Notes on an antibody Fv against an mRNA interferase

The target was an mRNA interferase, a toxin-type enzyme that cuts messenger RNA; the chain modelled may be one domain of it. The binder was an antibody Fv, made of a heavy-chain variable domain (VH) and a light-chain variable domain (VL). Residues are numbered sequentially along each chain, not by an antibody scheme.

Target sequence: MSSKIFSKEGKTQSIPREGDIWLVKFEKLKEFSKPYRPCLVVSNDFQNEFDDKIVVVPTTTDDIEDIQPFEVFIENTPETGLDFPSKLLCNYPHTIYKKLRLADKQCLGIVSPEIMKKVKKALKIVLNLEN

Starting Fv: VH: QVQLQQSGAELVKPGASVKLSCKASGYIFTIHRMYWVKQRPGQGLEWIGEIFPVDGGTNFNEKFKSKATLTVDKSSSTAYMQLSSLTSEDSAVYYCTRGAGFAYWGQGTLVTVSA VL: DIQMTQSPASLSVSVGETVTITCRASENVSLFLAWYQQKQGKSPQLLVYAASKLADGVPSRFSGSGSGTQYSLKINSLQSEDFGSYYCQHYYKDTSTFGGGTKLEIK

Predicted starting complex, target first:
């Protein structure tokens, strides 16, 4: 158990849920130029609770005016908790260890059911899951 | 409610340093950027820089890179800005704000540099 | 750094008039542009974020528009409480710059 998870406030880390936006530590991964990046949890809630690993989709603030079919625009609102207008890179899902990569004890926020529906559609395209 | 409570006014002599504080409440301090802004009397707003509390990472306006030092104390949800080698040009109100595009500003701290 | 040129620097207008304030960025800042109102002796207050999104509680007579390098704040049917200073700010990438400001005086 990481001391960083418990030593600051004495609280246990919240269980990530499908549709949450969490700040994720990507330090030392060459495909990410920034060490921390908001990500959307897309794995199901049984995995999110009981596995050491979850699947996330990263955000970017680059080229947010140019949205591809496998990308989803999201706004910086109180609900999402994002600092910047962003897009979700659904063509770039990552499996991450919760204890290693989640940067804090709580999520930034959540996406709407409408956004999650768009994300699921984009993931079907990316992963060739239709038909 | 989100609140940013800044430290009180400072009267300091040229050449000294001063450390200003900004205590955050009502949101998760560690995962949101904090900006600092300068405003001289009768003048406009100048962005000084930002700090990301999760790792202490900073970005600065080049004009302020040697003037300002930004730090945080995550346990008290407090951001700090130290201004060094003060001159009369540093006399201003200094604001903290939770990043651009959000409506959360501190009340400002007046710094007066006087011989 | 990205420079922000804000105009006009000052403006004297009557209640009920329509005002437009402009900001030009030296580079494309996309949607990363905000507008603020500042009353004398007070902290700035957010009016518009993401170039065109109205902040909570801001009257609908305020609107933001623009893209790329050119942005505007429009105030329809000016009210007496709208006097003060107005600033644009870009927050594109890992830096930020404010415009020089516009002082709006009510006749």
């Amino acid at each position: 158990m990481s001391s960083k998870i418990f030593s600051k406030e004495g609280k246990t880390q919240s269980i990530p849920r499908e549709g949450d936006i969490w700040l994720v530590k990507f330090e030392k991964l060459k495909e990410f130029s920034k060490p921390y990046r908001p990500c959307l949890v897309v794995s199901n809630d049984f995995q999110n609770e009981f596995d050491d690993k979850i699947v996330v989709v990263p955000t970017t603030t680059d080229d947010i005016e140019d949205i591809q079919p496998f990308e989803v625009f999201i706004e910086n609102t109180p609900e999402t908790g994002l600092d910047f207008p962003s897009k979700l890179l659904c063509n770039y899902p990552h499996t991450i260890y919760k204890k290693l990569r989640l940067a804090d004890k709580q999520c930034l926020g959540i996406v709407s059911p409408e956004i999650m529906k768009k994300v699921k559609k984009a993931l079907k395209i990316v992963l060739n899951l239709e038909n | 409610q989100v609140q940013l409570q800044q430290s009180g006014a400072e009267l300091v002599k040229p050449g000294a340093s001063v450390k200003l504080s900004c205590k955050a409440s009502g949101y998760i301090f560690t995962i949101h950027r904090m900006y600092w802004v300068k405003q001289r009397p009768g003048q406009g707003l100048e962005w000084i820089g930002e700090i990301f509390p999760v790792d202490g990472g900073t970005n600065f306006n080049e004009k302020f890179k040697s003037k300002a030092t930004l730090t945080v104390d995550k346990s008290s949800s407090t951001a700090y800005m130290q201004l060094s080698s003060l001159t009369s040009e540093d006399s201003a109100v200094y604001y903290c704000t939770r990043g651009a595009g959000f409506a959360y500003w501190g009340q400002g701290t007046l710094v007066t540099v006087s011989a | 750094d990205i420079q922000m040129t804000q105009s006009p620097a000052s403006l004297s207008v009557s209640v009920g008039e329509t005002v437009t304030i402009t900001c030009r960025a030296s580079e494309n800042v996309s949607l990363f542009l905000a507008w603020y109102q500042q009353k004398q002796g007070k902290s700035p207050q957010l009016l518009v974020y993401a170039a065109s999104k109205l902040a909570d509680g801001v009257p609908s007579r305020f609107s933001g528009s623009g893209s790329g390098t050119q942005y505007s704040l429009k105030i329809n049917s000016l009210q007496s409480e709208d006097f003060g200073s107005y600033y644009c700010q870009h927050y594109y990438k890992d830096t930020s710059t404010f415009g020089g400001g516009t002082k709006l005086e009510i006749k």

The site mixed greasy and charged surface. In the starting model, VH lay over the target's strand residues Leu23, Tyr36 and Leu108 and its loop residues Asp83, Phe84, Asp104 and Gln106. VL covered the target's Thr61, Ile64, Phe84 and Pro85, with VL Lys53 forming a salt bridge to target Glu75 and VL Asp94 another to target Lys34. The structures are computed models, and the outcomes, whether gains, losses or ties, are all computational estimates rather than measurements. Whether any version really binds is unknown. Each mutant was compared with the template, meaning the best design up to that point.

The first mutant carried the edit Y35H in CDR-H1 of VH. Tyr35 sat at the edge of the interface, making only slight contact with target Phe84. The mutant ranked worse than the template, which stayed unchanged. Its model was too uncertain to show where His35 went. So small a lost contact does not explain the result.

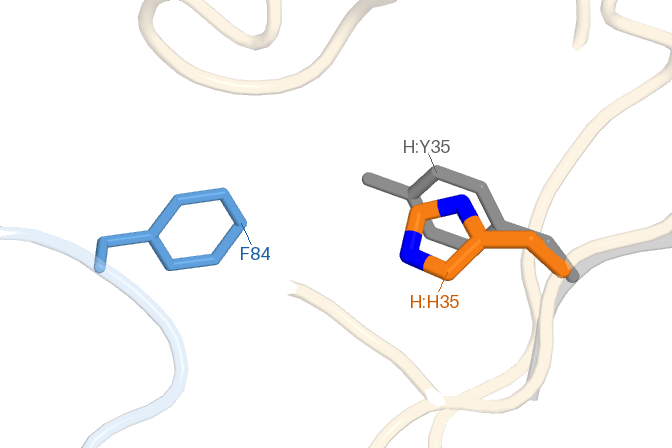
VH Y35H beside target Phe84, with the old side chain in gray, the new one in orange and the target residue in blue. Throughout, dashed lines are the polar contacts of just the one model drawn; the text counts only contacts that most of the models share.

The next edit was K53P in CDR-L2 of VL. Lys53 formed a salt bridge with target Glu75. The calculation disfavored the change, and Lys53 was kept. No reliable placement was predicted for Pro53, but proline has no charge to offer the acidic Glu75, and that loss is the likely reason.

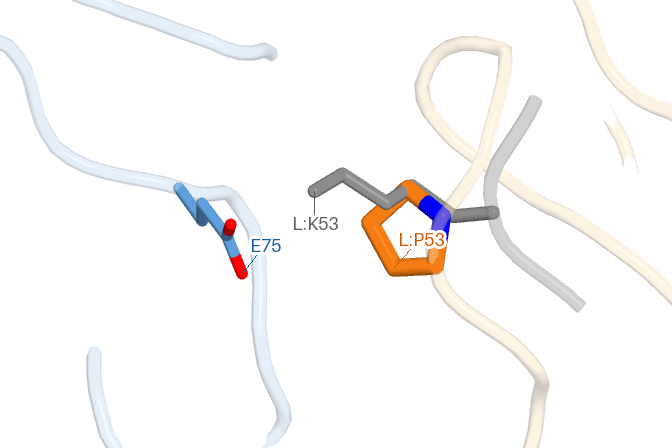
VL K53P beside target Glu75.

I31G, in CDR-H1 of VH, came next. Ile31 lay against target Leu23, Asp104 and Leu108, so the edit removed a whole greasy side chain from the interface. The mutant ranked better and became the template. Gly31 kept only light contact with target Leu23, Asp83 and Leu108. The contacts do not account for a gain, since they shrank; relief from a bulky side chain is a possible inference, no more.

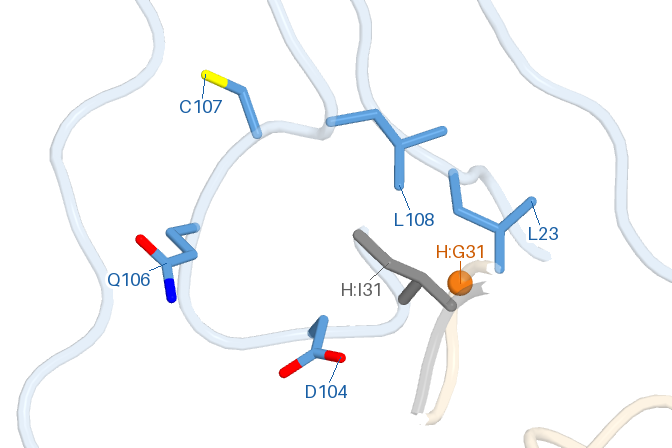
VH I31G, with target Leu23, Asp104, Gln106, Cys107 and Leu108 drawn.

With Gly31 in place, R33H was made in CDR-H1 of VH. In the template, the backbone of Arg33 hydrogen-bonded to target Asp83 while its side chain rested against target Phe84. The mutant scored below the template and was set aside. His33 kept the backbone hydrogen bond but lost the contact with Phe84, probably because histidine is the smaller side chain.

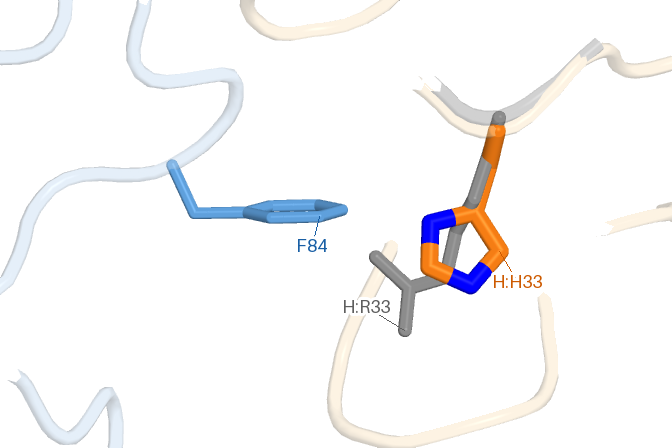
VH R33H beside target Phe84.

Y49L changed a framework residue of VL. Tyr49 packed against target Asn76 at the rim of the site. The result was a near tie, so the template was left as it was. Leu49 made much less contact with Asn76, which suggests that this contact was worth little in the calculation.

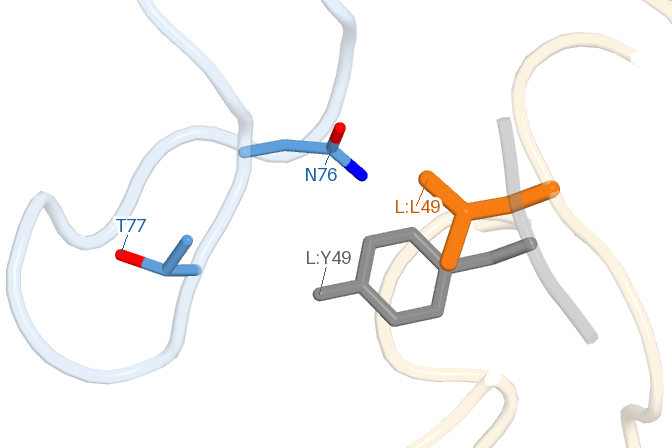
VL Y49L, with target Asn76 and Thr77 drawn.

Another mutant combined I28H and H32K in CDR-H1 of VH with L31M in CDR-L1 of VL. Ile28 lay against target Asp104 and Gln106. His32 touched target Gly81 and Asp83 and hydrogen-bonded to Asp83, while VL Leu31 only grazed target Pro85. Together the edits were expected to hurt badly, and none was kept. The new side chains could not be placed with confidence. Histidine is more polar than the isoleucine it replaced, which may have mattered, but the loss cannot be divided among the three.

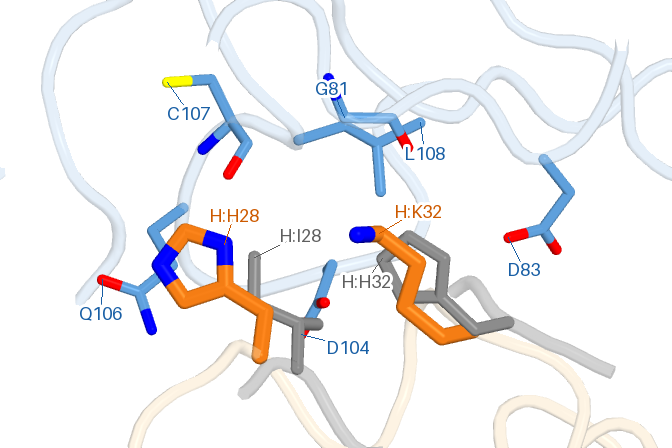
VH I28H and H32K, with target Gly81, Asp83, Asp104, Gln106, Cys107 and Leu108 drawn.

Y91R was then tried in CDR-L3 of VL. Tyr91 set its aromatic ring against target Phe84. A predicted loss followed, and the template kept Tyr91. Arg91 still packed against Phe84, so the listed contacts do not show why the mutant fell behind.

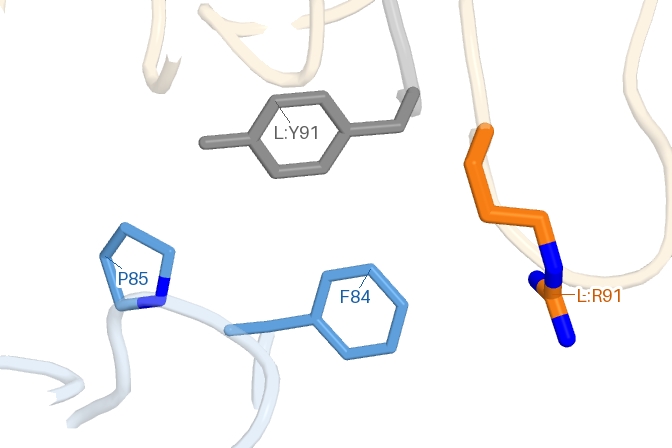
VL Y91R, with target Phe84 and Pro85 drawn.

Three VH edits followed together: I28V in CDR-H1, and V54F and D55V in CDR-H2. Ile28 covered target Asp104 and Gln106, Val54 sat on target Leu23 and Tyr36, and Asp55 lay against Tyr36. The mutant ranked far worse, and the template did not change. Yet Val28 touched Asp104, Gln106 and Leu108, Phe54 reached Leu23, Lys25, Tyr36 and Ala103, and Val55 stayed on Tyr36. Contact had grown while the ranking dropped, so contact alone does not explain the result, and no single edit can be blamed.

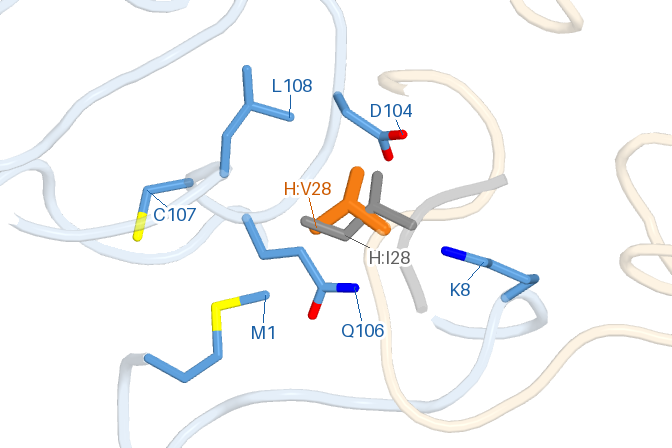
VH I28V, with target Met1, Lys8, Asp104, Gln106, Cys107 and Leu108 drawn.

I28T tested VH position 28 by itself. Ile28 still packed against target Asp104 and Gln106. This one edit was expected to hurt severely, and Ile28 stayed. Thr28 gained a hydrogen bond to Gln106 but gave up the packing, and VH Arg33 lost its contact with target Phe84. The likely reason is that threonine, smaller and more polar, could not replace the greasy contact of isoleucine.

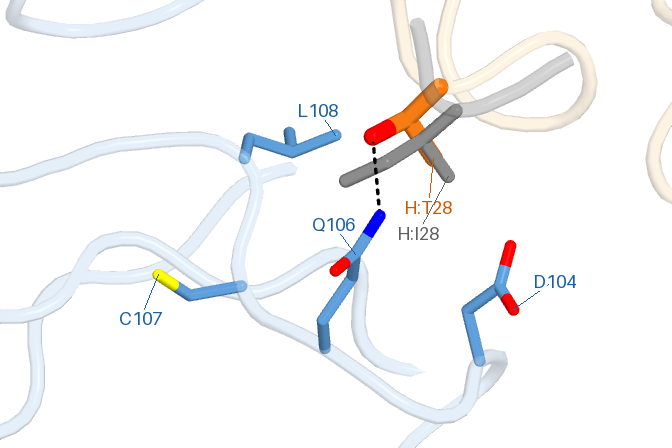
VH I28T, with target Asp104, Gln106, Cys107 and Leu108 drawn.

K53R returned to CDR-L2 of VL, where Lys53 packed against target Glu75 and formed a salt bridge with it. The mutant scored level with the template, which was retained. Arg53 kept the salt bridge and rested against target Phe73. Preserving the positive charge probably explains the tie.

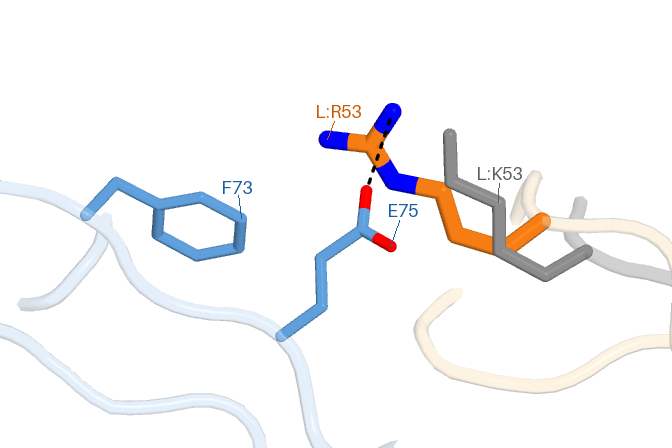
VL K53R, with target Phe73 and Glu75 drawn.

F52L, in CDR-H2 of VH, exchanged an aromatic ring for a smaller greasy side chain. Phe52 packed against target Leu23. The calculation strongly disfavored the edit, and Phe52 was kept. The pose of Leu52 was not dependable, but the loss suggests that a greasy side chain was not enough here and that the size of the ring counted.

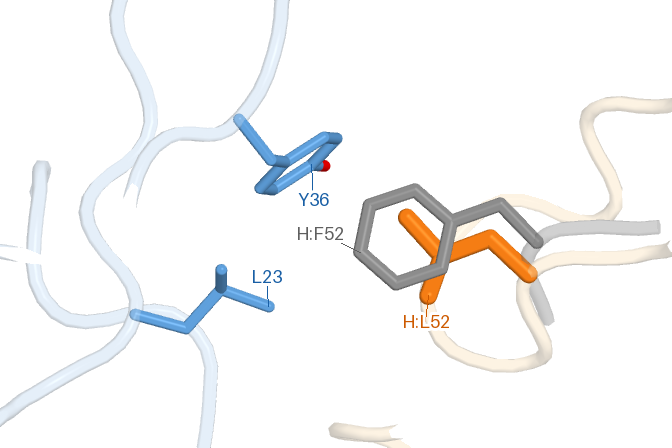
VH F52L, with target Leu23 and Tyr36 drawn.

The following mutant joined R33H in CDR-H1 and G99I in CDR-H3 of VH with Y91R in CDR-L3 of VL. Arg33 made its backbone hydrogen bond to target Asp83 and packed against Phe84, Gly99 brushed Asp83, and VL Tyr91 lay on Phe84. The combination ranked better and became the template, with all three edits on top of Gly31. His33 now kept its contact with Phe84 and added a second hydrogen bond to Asp83. Ile99 still only brushed Asp83, Arg91 stayed on Phe84, and VH Phe102 gained contact with target Pro78. R33H and Y91R had each ranked worse alone, so the gain depended on G99I or on the edits acting together; these mutants cannot say which.

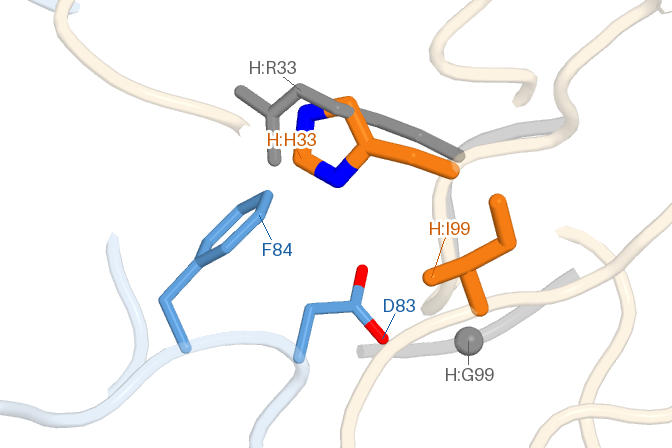
VH R33H and G99I, with target Asp83 and Phe84 drawn.

On this new template, D55R in CDR-H2 and F102Y in CDR-H3 of VH were combined with R91P in CDR-L3 of VL. Asp55 lay against target Tyr36, Phe102 against target Thr77, Pro78 and Gly81, and VL Arg91 against target Phe84. A large predicted loss resulted, and the template stood. None of the new side chains had a trustworthy position. The edits altered charge at two positions and polarity at the third, but their separate effects are unknown.

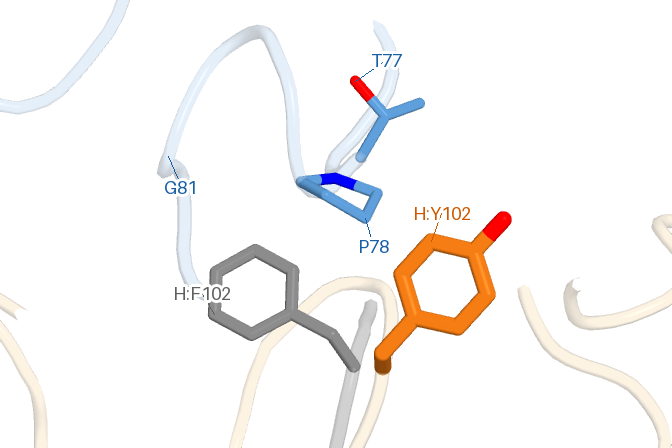
VH F102Y, with target Thr77, Pro78 and Gly81 drawn.

The next mutant held I28T and H32R in CDR-H1 of VH and R91Y in CDR-L3 of VL. Ile28 packed against target Asp104, Gln106 and Leu108. His32 touched target Gly81 and Asp83, with a hydrogen bond to Asp83, and VL Arg91 covered target Phe84. It scored far below the template, so all three edits were dropped. The contacts could not be modelled reliably. I28T had already done great harm alone, which fits this result without clearing the other two.

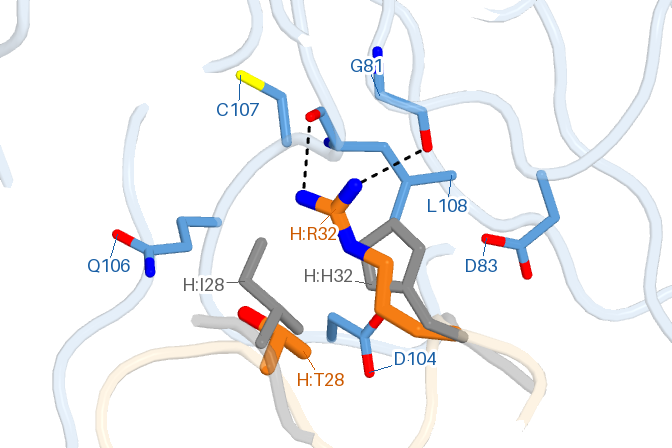
VH H32R and I28T, with target Gly81, Asp83, Asp104, Gln106, Cys107 and Leu108 drawn.

L33F changed a CDR-L1 residue of VL that had no lasting contact with the target. The mutant was favored by the calculation and became the template. Phe33 did not touch the target either. Nearby, VL Ser30 gained a hydrogen bond to target Glu65, while VL Phe32 lost its contact with target Phe84. The larger aromatic side chain may have shifted the loop, an indirect effect that the contacts only hint at.

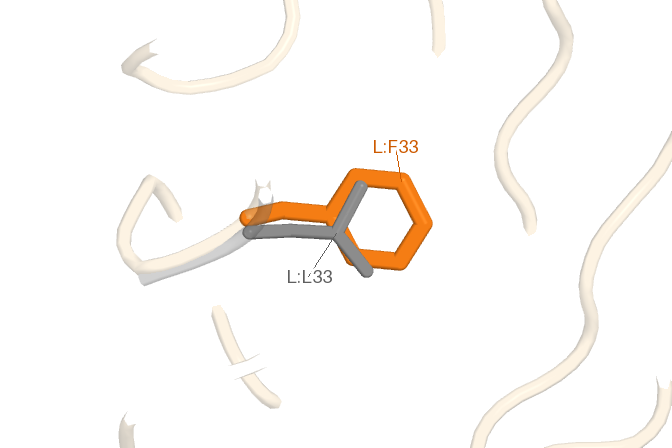
VL L33F, where no target residue is close enough to be drawn.

That mutant was the best overall and ranked far better than the starting Fv in the calculation. It carried I31G, R33H and G99I in VH, and L33F and Y91R in VL.

Final Fv: VH: QVQLQQSGAELVKPGASVKLSCKASGYIFTGHHMYWVKQRPGQGLEWIGEIFPVDGGTNFNEKFKSKATLTVDKSSSTAYMQLSSLTSEDSAVYYCTRIAGFAYWGQGTLVTVSA VL: DIQMTQSPASLSVSVGETVTITCRASENVSLFFAWYQQKQGKSPQLLVYAASKLADGVPSRFSGSGSGTQYSLKINSLQSEDFGSYYCQHRYKDTSTFGGGTKLEIK

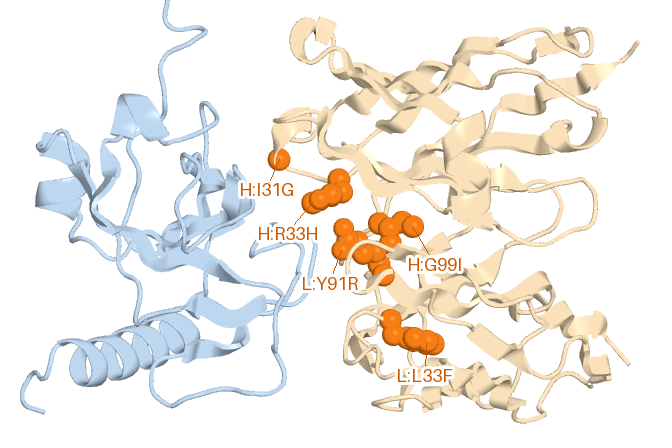
The whole final complex, with the target in pale blue, the binder in pale orange and the side chains that differ from the start as orange spheres.

The predictions favored a binder that set greasy side chains on the target's greasy patches and matched its charged residues. VH 28 favored isoleucine against target Asp104, Gln106 and Leu108; threonine was clearly poor, while valine and histidine failed only in company. VH 52 favored phenylalanine over Leu23, and leucine was a poor substitute. VL 53 called for a positive charge facing Glu75: lysine and arginine served about equally, and proline did not.

At VH 31, glycine was preferred to isoleucine. VH 35 favored tyrosine over histidine, for reasons the contacts left open. VL 33 favored phenylalanine without touching the target, and VL 49 tolerated either tyrosine or leucine. His33 and Arg91 were favored only alongside Ile99, so these three are best kept as a set.

Other positions carry more doubt. VH His32 hydrogen-bonded to Asp83, and lysine or arginine there appeared only in losing groups. VH Val54, Asp55 and Phe102 were likewise changed only in groups that lost, so keeping them is the cautious choice. VL Asp94, paired with target Lys34, was never varied. The predictions gave reason to avoid trading greasy packing for a lone hydrogen bond at VH 28, removing the charge at VL 53, or judging an edit by the amount of contact alone.